The site on this bacterial DUF1840 domain-containing protein poses a mixed chemical problem. Nonpolar side chains lie among charged ones, next to a loop whose backbone offers hydrogen bonds. A binder has to cover the nonpolar surface without leaving polar groups cut off from both water and a partner. The binder here is a nanobody, and residues are numbered sequentially along each chain. All structures and outcomes below come from computation, not from measurement.

Target sequence: MYKFKSKVTGDLIMLEPNGRQILNIIGKDESAATQGILLPEHMQAAIVALENAIAQDEAARQARAKQAQDQGETPQRPEGISLRLRATPFIAMLKRCQQADKEIVWGV

Starting nanobody: QLQLVESGGGLVQAGGSLRLSCTASGSAGAMGWFRQGPGKEREFVAYILIRSGDKYYADSVKGRFTISRDNAKNTLYLQMNSLKSEDTAVYYCAAIRRNNASGWVWGKGTRVTVSS

Predicted starting complex, target first:
């Protein structure tokens, strides 16, 4: 369970697989997996990285759906919750914290 | 390369005070203190952001501990007042490099023992 904290927002809680994916997308390495900080000067790049990953996720989902349709198949299993839905709260947190020049921390 | 050297640990009576120091050999975006008590996981104590000077404290130490930094000496301090037996721990200096990728870099720790 990840709990992302800031002085200017409420805590953002997410399950470990989701939090780990988001941290990976924004460029955090394994040394930041359980404890870390995102400094305000890095938040714009984090937003861009997440938006790019969301676009890639949506394109990949569309491509898989088209391939199944072209082959006359029903998808074998649900794709799960989209990255956009999972990442949107974190992007909102990033925008609020960037605007306020306040850090985000986890594992504290 | 960022390296951290702590000092100032020792034995102190409950209610007493102690000041920890940590000298950094490089540039950091944030610095802070963590601690690990007997049989416990390492826990956050306090951090300071280098650019803004903004500080944050764990609830368990608020009002008793003060984090500060001497920019000229690249040295981090933790002033610990009104010490309690539950403050007994190895205290670790920690820093965040200015790059985006890494987590906390840790010092080797300094032991603080608070006796009744």
């Amino acid at each position: 369970m990840y709990k992302f904290k800031s002085k200017v927002t409420g805590d953002l809680i997410m399950l470990e697989p989701n939090g780990r994916q988001i941290l990976n997308i924004i460029g955090k390495d394994e040394s930041a997996a359980t404890q870390g900080i995102l400094l305000p000067e890095h938040m714009q790049a984090a937003i861009v990285a997440l938006e790019n990953a969301i676009a890639q996720d949506e394109a990949a989902r569309q491509a898989r759906a088209k391939q199944a349709q072209d082959q006359g198949e029903t998808p074998q299993r649900p794709e799960g919750i989209s990255l956009r839905l999972r990442a949107t709260p974190f992007i909102a947190m990033l925008k609020r914290c960037q605007q306020a020049d306040k850090e985000i921390v986890w594992g504290v | 390369q960022l390296q951290l050297v702590e000092s100032g640990g020792g034995l102190v009576q409950a209610g007493g005070s102690l000041r920890l120091s940590c000298t950094a050999s490089g540039s950091a975006g944030a610095m802070g203190w963590f601690r690990q008590g007997p049989g416990k996981e390492r826990e956050f104590v306090a951090y300071i952001l280098i650019r803004s000077g903004d500080k944050y404290y764990a609830d368990s130490v608020k009002g008793r501990f003060t984090i500060s930094r001497d920019n000229a000496k690249n040295t981090l301090y933790l002033q610990m007042n009104s010490l309690k037996s539950e403050d007994t721990a190895v205290y670790y200096c920690a820093a965040i490099r200015r790059n985006n990728a890494s987590g906390w870099v840790w010092g080797k720790g300094t032991r603080v023992t608070v006796s009744s």

At the start, the binder's third complementarity-determining region (CDR3) runs along the target from Ile26 to Ser31 and also reaches Gln35, Ile37, Glu41 and His42. Binder residues in and around CDR2 meet the target's Ile37 and Val105 and several charged side chains. This design is the first running best, and each variant is built on the running best and compared with it.

## Asn99 to Tyr, Ser102 to Lys

Changing Asn99 to Tyr and Ser102 to Lys, both in CDR3, leaves the ranking about the same. Position 99 only grazes target His42 with either side chain. Lys102 gains packing and a backbone hydrogen bond with target Asp29, but binder Asn100 loses its bonds to the same loop, so gains and losses may cancel. Neither replacement is kept.

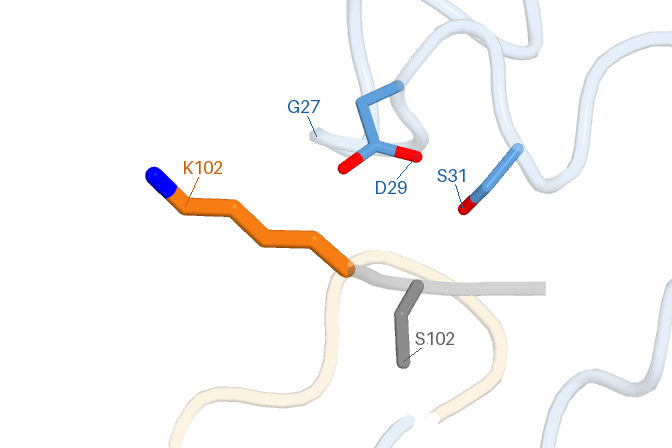
Ser102 to Lys, with the old side chain in gray, the new one in orange, and target Gly27, Asp29 and Ser31 in blue. Here and below, any dashes link polar atoms that lie close in one sampled model; the text goes by what most predictions agree on, which may be fewer bonds.

## Gly103 to Gln

With Gly103 changed to Gln, the variant ranks far lower. The backbone of this CDR3 glycine hydrogen-bonds to target Ser31, whereas the variant cannot be placed reliably on the target. Glycine fits tight spaces and allows unusual backbone angles, and either property may matter here. Gly103 stays.

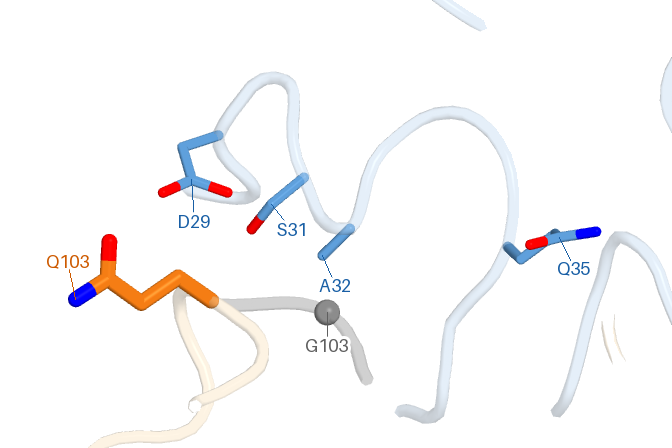
Gly103 to Gln, shown with target Asp29, Ser31, Ala32 and Gln35.

## Asn99 to Gln

The replacement of Asn99 by Gln is predicted to be helpful, and this variant becomes the running best. Both amides merely brush target His42, so the local contact does not explain the gain. Nearby, binder Ala101 picks up contacts with target Lys28 and His42, and binder Ile96 moves from target Ile37 to Leu39, which suggests that CDR3 settles differently.

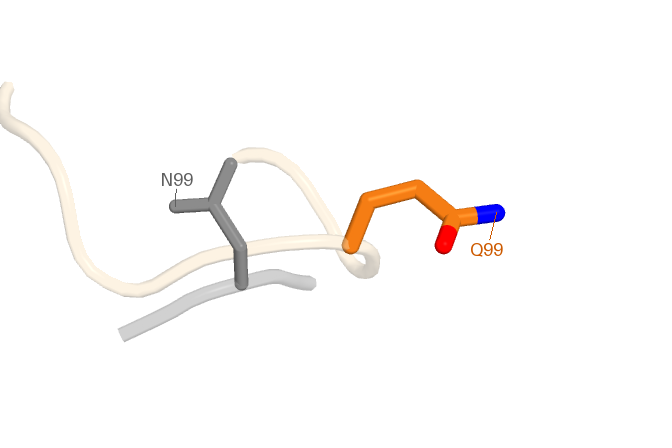
Asn99 to Gln, with the old binder laid onto the new pose and no target residue near enough to draw.

## Ala101 to Ile

Taking Ala101 to Ile is computed to be neutral. Alanine rests on target His42 and makes a backbone hydrogen bond to Lys28. Isoleucine reaches further between the target's loop and helix, touching Ile26, Gly27, Lys28, Leu38, His42, Ala45 and Ala46. A broader contact surface does not by itself make a better predicted binder, and the running best is unchanged.

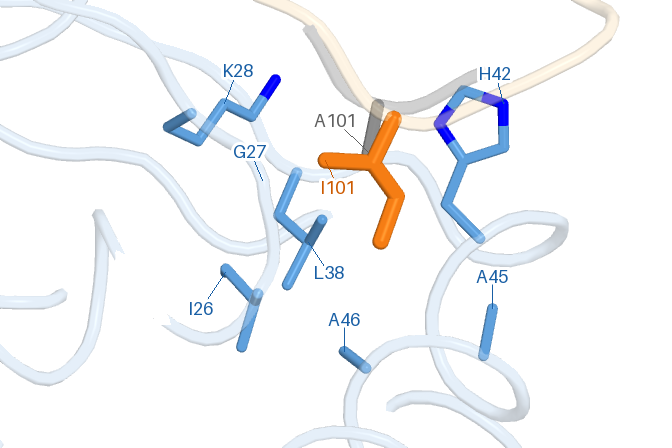
Ala101 to Ile among target Ile26, Gly27, Lys28, Leu38, His42, Ala45 and Ala46.

## Asn100 to Ser

Asn100 to Ser is predicted to be harmless, though it brings no gain and is not kept. Asparagine bonds to target His42 through its backbone, while serine makes only glancing contact there. The asparagine side chain itself seems to contribute little that another small polar residue cannot.

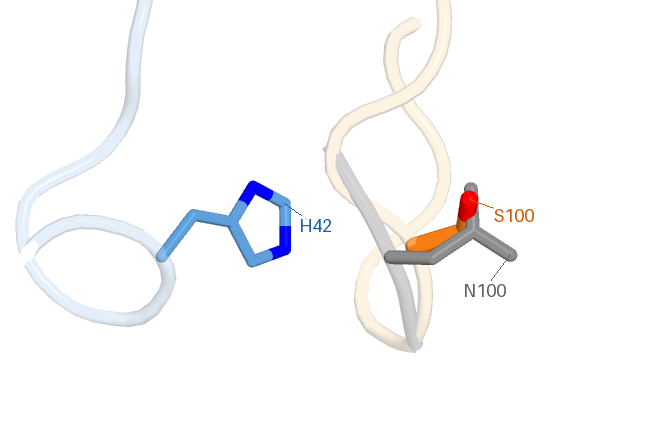
Asn100 to Ser beside target His42.

## Ile96 to Gln

When Ile96, near the start of CDR3, changes to Gln, the modelled interaction gets much weaker. Isoleucine lies against target Leu39. Glutamine instead touches target Ile37 and hydrogen-bonds to Lys28. The new bond probably cannot repay the cost of putting a polar amide on a nonpolar patch, and Ile96 is retained.

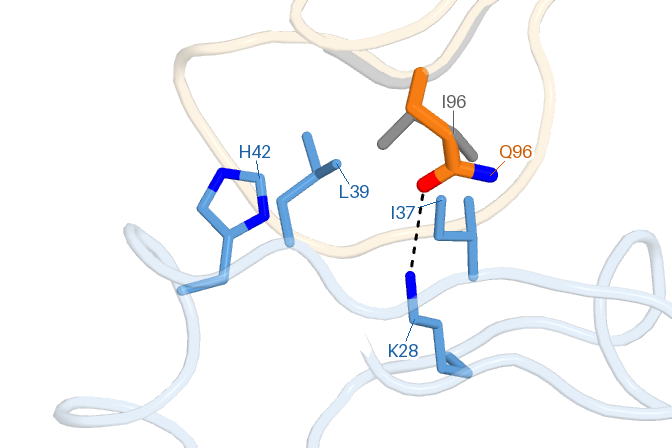
Ile96 to Gln with target Lys28, Ile37, Leu39 and His42.

## Asn100 to Leu

Changing Asn100 to Leu gives a poorer predicted binder, which is set aside. The backbone bond to target His42 goes, as does the one between binder Gly103 and target Asp29. Serine also gives up the His42 bond without penalty, so the likelier cause is that a bulky nonpolar residue here unsettles the neighbouring stretch of CDR3.

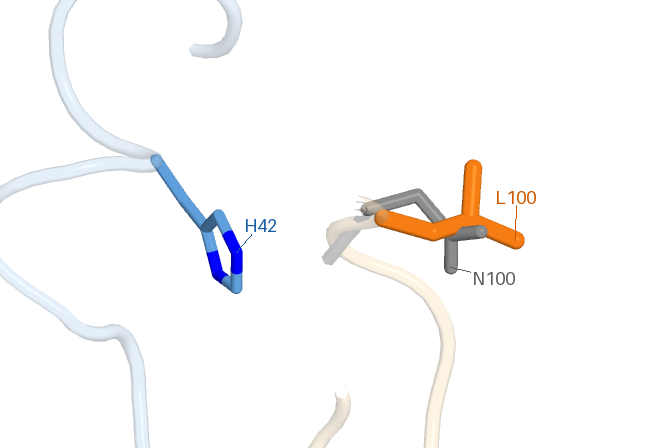
Asn100 to Leu beside target His42.

## Asn100 to Ser, Trp104 to Gln

Together, Asn100 to Ser and Trp104 to Gln rank lower and are dropped. Trp104, late in CDR3, spreads over target Ser31, Ala32, Gly36 and Ile37 and hydrogen-bonds to the backbone of Gln35. Glutamine hardly reaches target Asp29 and Ser31. Because Ser100 alone is harmless on this same running best, the loss points to removal of the broad indole ring.

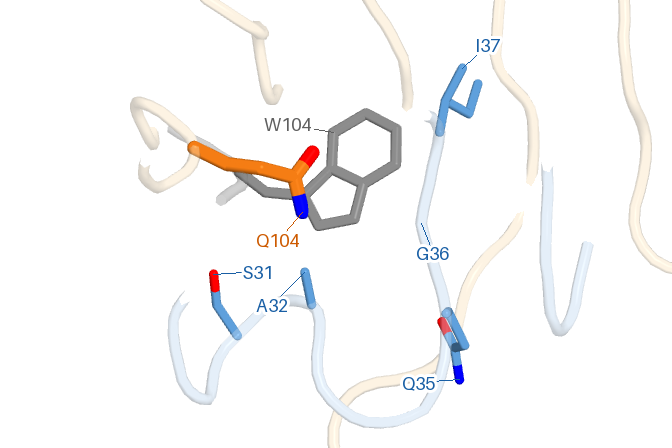
Trp104 to Gln with target Ser31, Ala32, Gln35, Gly36 and Ile37.

## Gly103 to Phe, Trp104 to Ala

The pairing of Gly103 to Phe with Trp104 to Ala is computed to be strongly unfavorable. In the running best, Gly103 bonds to target Asp29 through its backbone and Trp104 covers the adjoining surface. The variant has no dependable binding geometry, so its contacts cannot be read. An aromatic ring one position earlier apparently does not stand in for tryptophan, and neither replacement is kept.

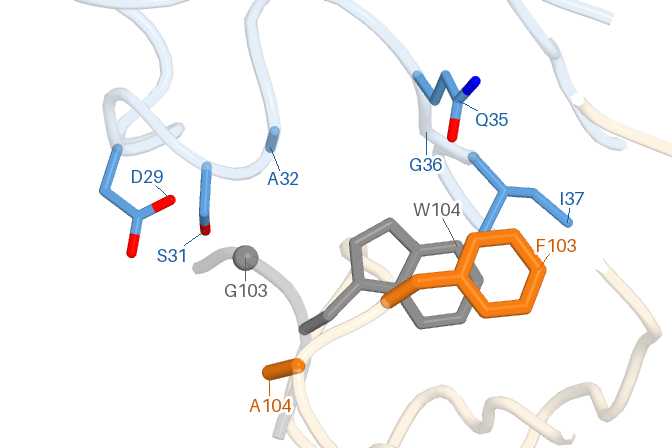
Gly103 to Phe and Trp104 to Ala with target Asp29, Ser31, Ala32, Gln35, Gly36 and Ile37.

## Arg51 to Lys

In CDR2, Arg51 to Lys leaves the modelled interaction about as strong as before. Arginine forms salt bridges with target Glu41 and Asp101, and lysine keeps only the one to Asp101. A positive charge here may be enough without bridging both acids. The running best keeps arginine.

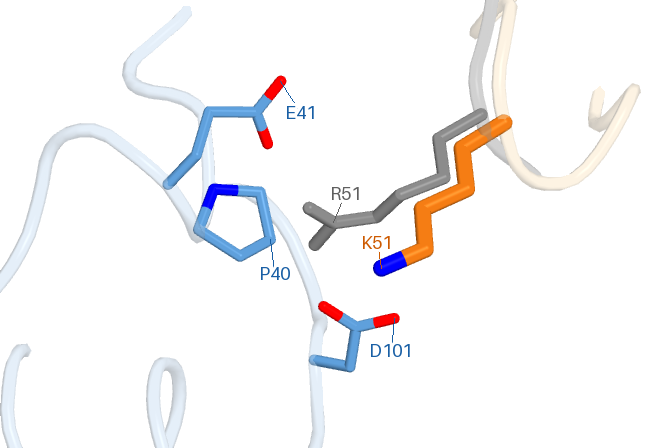
Arg51 to Lys near target Pro40, Glu41 and Asp101.

## Tyr47 to Phe

The variant with Tyr47 changed to Phe, at the beginning of CDR2, ranks higher and becomes the running best. Tyrosine contacts target Ile37 and Val105, while phenylalanine contacts Ile37 and Val108. Binder Leu49 also gains contact with target Ile37, and binder Asp54 a salt bridge to target Lys7. Losing the hydroxyl plausibly lets the ring sit more comfortably among nonpolar side chains.

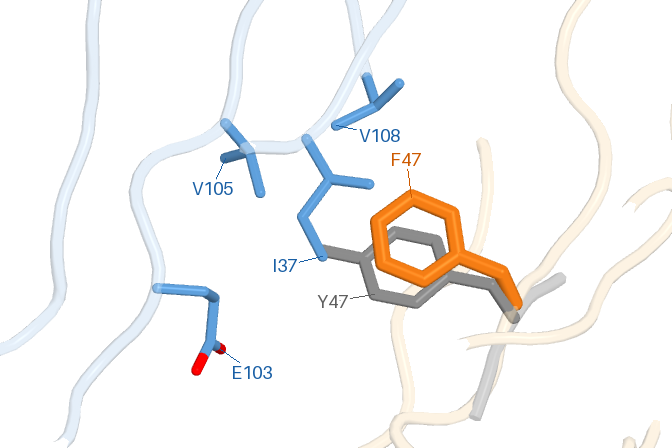
Tyr47 to Phe with target Ile37, Glu103, Val105 and Val108.

## Asp54 to Ser, Trp104 to Glu

Asp54 to Ser in CDR2, combined with Trp104 to Glu, makes a far poorer predicted binder. Serine gives up the salt bridges to target Lys7 and Lys102. Glutamate only skims target Ser31, leaving the rest of the tryptophan's footprint vacant. Two separate parts of the interface suffer at once, so their shares cannot be told apart. The pair is discarded.

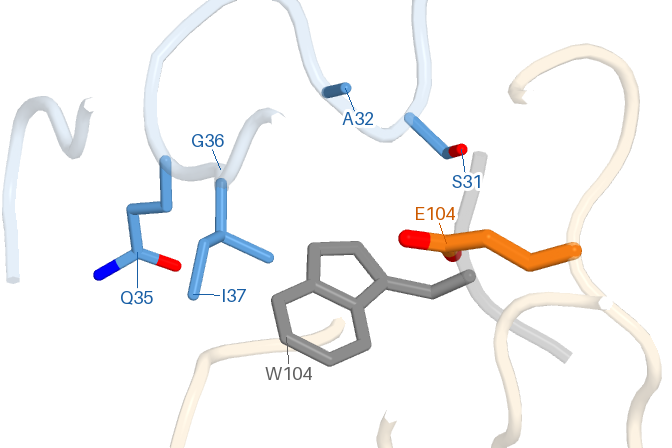
Trp104 to Glu with target Ser31, Ala32, Gln35, Gly36 and Ile37.

## Asp54 to Arg, Trp104 to Glu

Combining Asp54 to Arg with Trp104 to Glu is predicted to be harmful, and the running best stands. Arg54 trades the bridges to the target's lysines for one to Glu103, while sitting near the like charge of Lys102. Glu104 hydrogen-bonds to target Ser31 but lies close to the negative Asp29. The drop is smaller than with Ser54, perhaps because the new bridge offers some compensation.

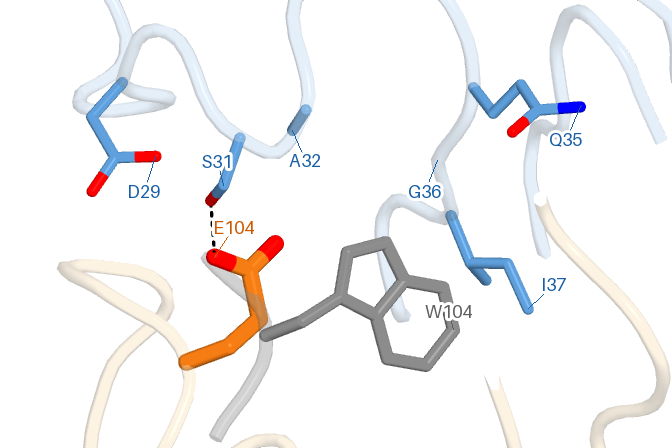
Trp104 to Glu with target Asp29, Ser31, Ala32, Gln35, Gly36 and Ile37.

## Leu49 to Val, Ala101 to Ile

With Leu49 to Val in CDR2 and Ala101 to Ile in CDR3, the modelled interaction gets stronger, and both replacements enter the running best. Valine keeps leucine's contact with target Glu103 but withdraws from Ile37 and Leu39, while binder Ala30 and Phe47 gain contacts with target Ile37 and Val105, respectively. Ile101 nestles against target Ile26, Gly27, Leu38, His42 and Ala46 and keeps the backbone bond to Lys28.

Ile101 alone is neutral on an earlier running best, and Val49 is never tried alone, so the credit belongs to the pair. The smaller residue may give the larger one room to seat well.

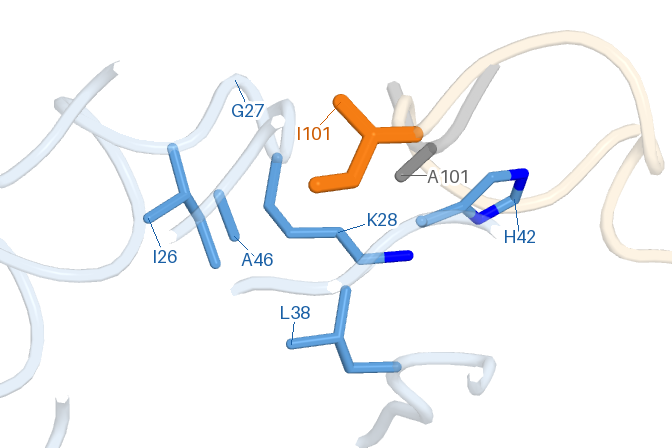
Ala101 to Ile among target Ile26, Gly27, Lys28, Leu38, His42 and Ala46.

## Asn100 to Lys, Trp104 to Gln

A variant carrying Asn100 to Lys and Trp104 to Gln ranks far lower and is not carried forward. Lys100 preserves the backbone bond to target His42, but Gln104 finds no lasting contact, and binder Ile101 slips off target Ala46. The missing indole is a likely cause, although a cost from lysine cannot be excluded.

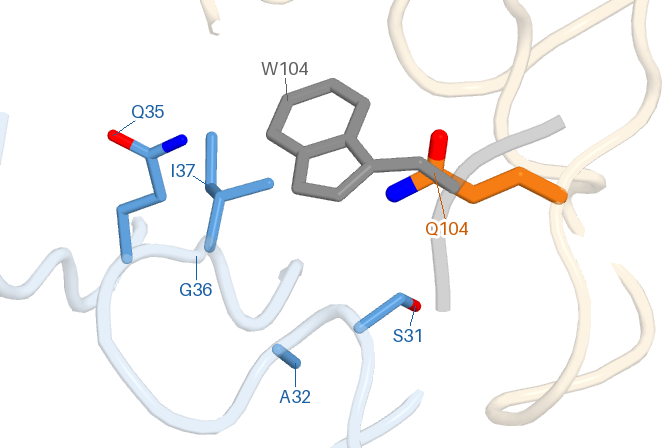
Trp104 to Gln with target Ser31, Ala32, Gln35, Gly36 and Ile37.

## Asp54 to Ser, Trp104 to Glu on a new background

Applied to the running best that includes Val49 and Ile101, Asp54 to Ser and Trp104 to Glu are computed to be highly unfavorable. Ser54 now hydrogen-bonds to target Glu103, but the bridges to Lys7 and Lys102 are gone. Glu104 bonds to target Ser31 while approaching the like charge of Asp29. These hydrogen bonds appear to be a poor exchange for salt bridges and ring packing, and the pair is again dropped.

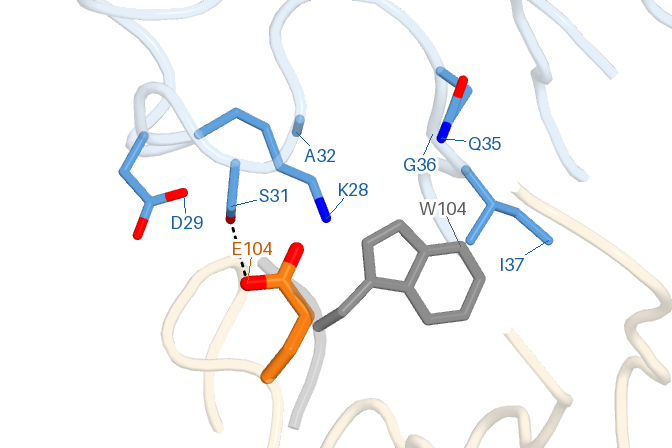
Trp104 to Glu with target Lys28, Asp29, Ser31, Ala32, Gln35, Gly36 and Ile37.

## Gly103 to Arg

Changing Gly103 to Arg makes the modelled interaction much weaker, so glycine stays. Arginine leans on target Asp29, but forms no salt bridge and loses glycine's backbone bond to it. Binder Ile101 and Trp104 also lose backbone bonds, to target Lys28 and Ser31. A large side chain here seems to pry the loops apart, which would also fit the glutamine and phenylalanine variants.

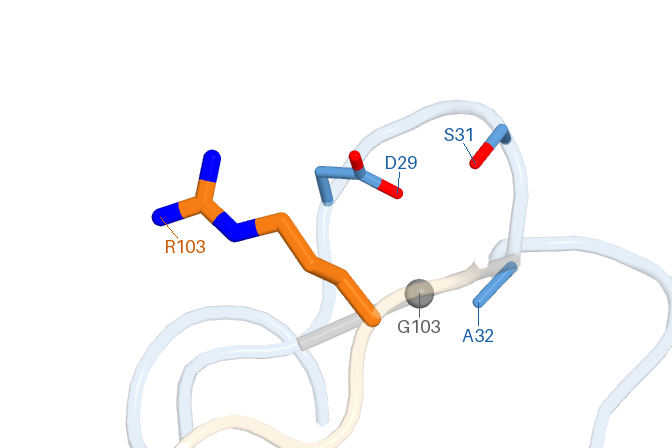
Gly103 to Arg with target Asp29, Ser31 and Ala32.

## The overall best and what the target asks for

The best design of the series carries Tyr47 to Phe, Leu49 to Val, Asn99 to Gln and Ala101 to Ile. It ranks far higher than the start, and its interface is predicted with confidence.

Final nanobody: QLQLVESGGGLVQAGGSLRLSCTASGSAGAMGWFRQGPGKEREFVAFIVIRSGDKYYADSVKGRFTISRDNAKNTLYLQMNSLKSEDTAVYYCAAIRRQNISGWVWGKGTRVTVSS

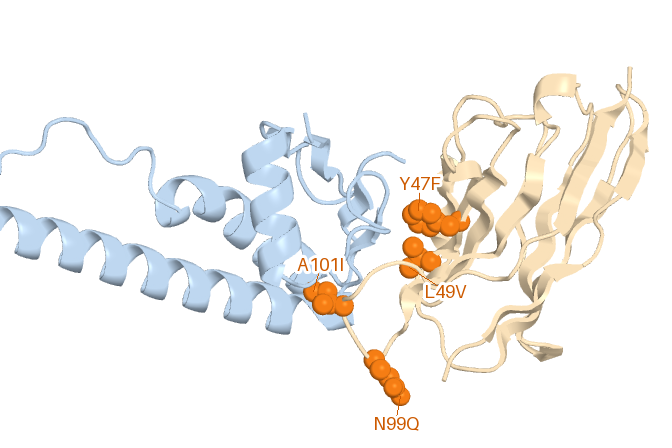
The whole final complex, with the target in pale blue, the binder in pale orange and the side chains that differ from the start as orange spheres.

The predictions favor a CDR3 that lies close along the target's loop from Lys28 to Ser31, held by backbone hydrogen bonds. That means glycine at binder position 103 and tryptophan at 104, whose ring covers the target from Ser31 across to Ile37. Over the target's nonpolar Ile37, Leu39, Val105 and Val108, they favor nonpolar binder residues, namely Ile96 and Phe47. Binder Ile101, tucked between the target's loop and helix, is favored in company with the smaller Val49.

Around this core, the best design pairs binder Arg51 and Arg98 with the target's acids, and binder Asp54 with its lysines. Lysine serves about equally at position 51, while Asp54 is never tested alone. Binder positions 99 and 100 make little side-chain contact and suit polar residues, with glutamine preferred at 99 and asparagine or serine at 100.

The predictions argue against a large side chain at 103, a polar amide at 96 and leucine at 100. Every variant that trades Trp104 for a smaller or charged residue also ranks lower, even when the new side chain makes a hydrogen bond of its own.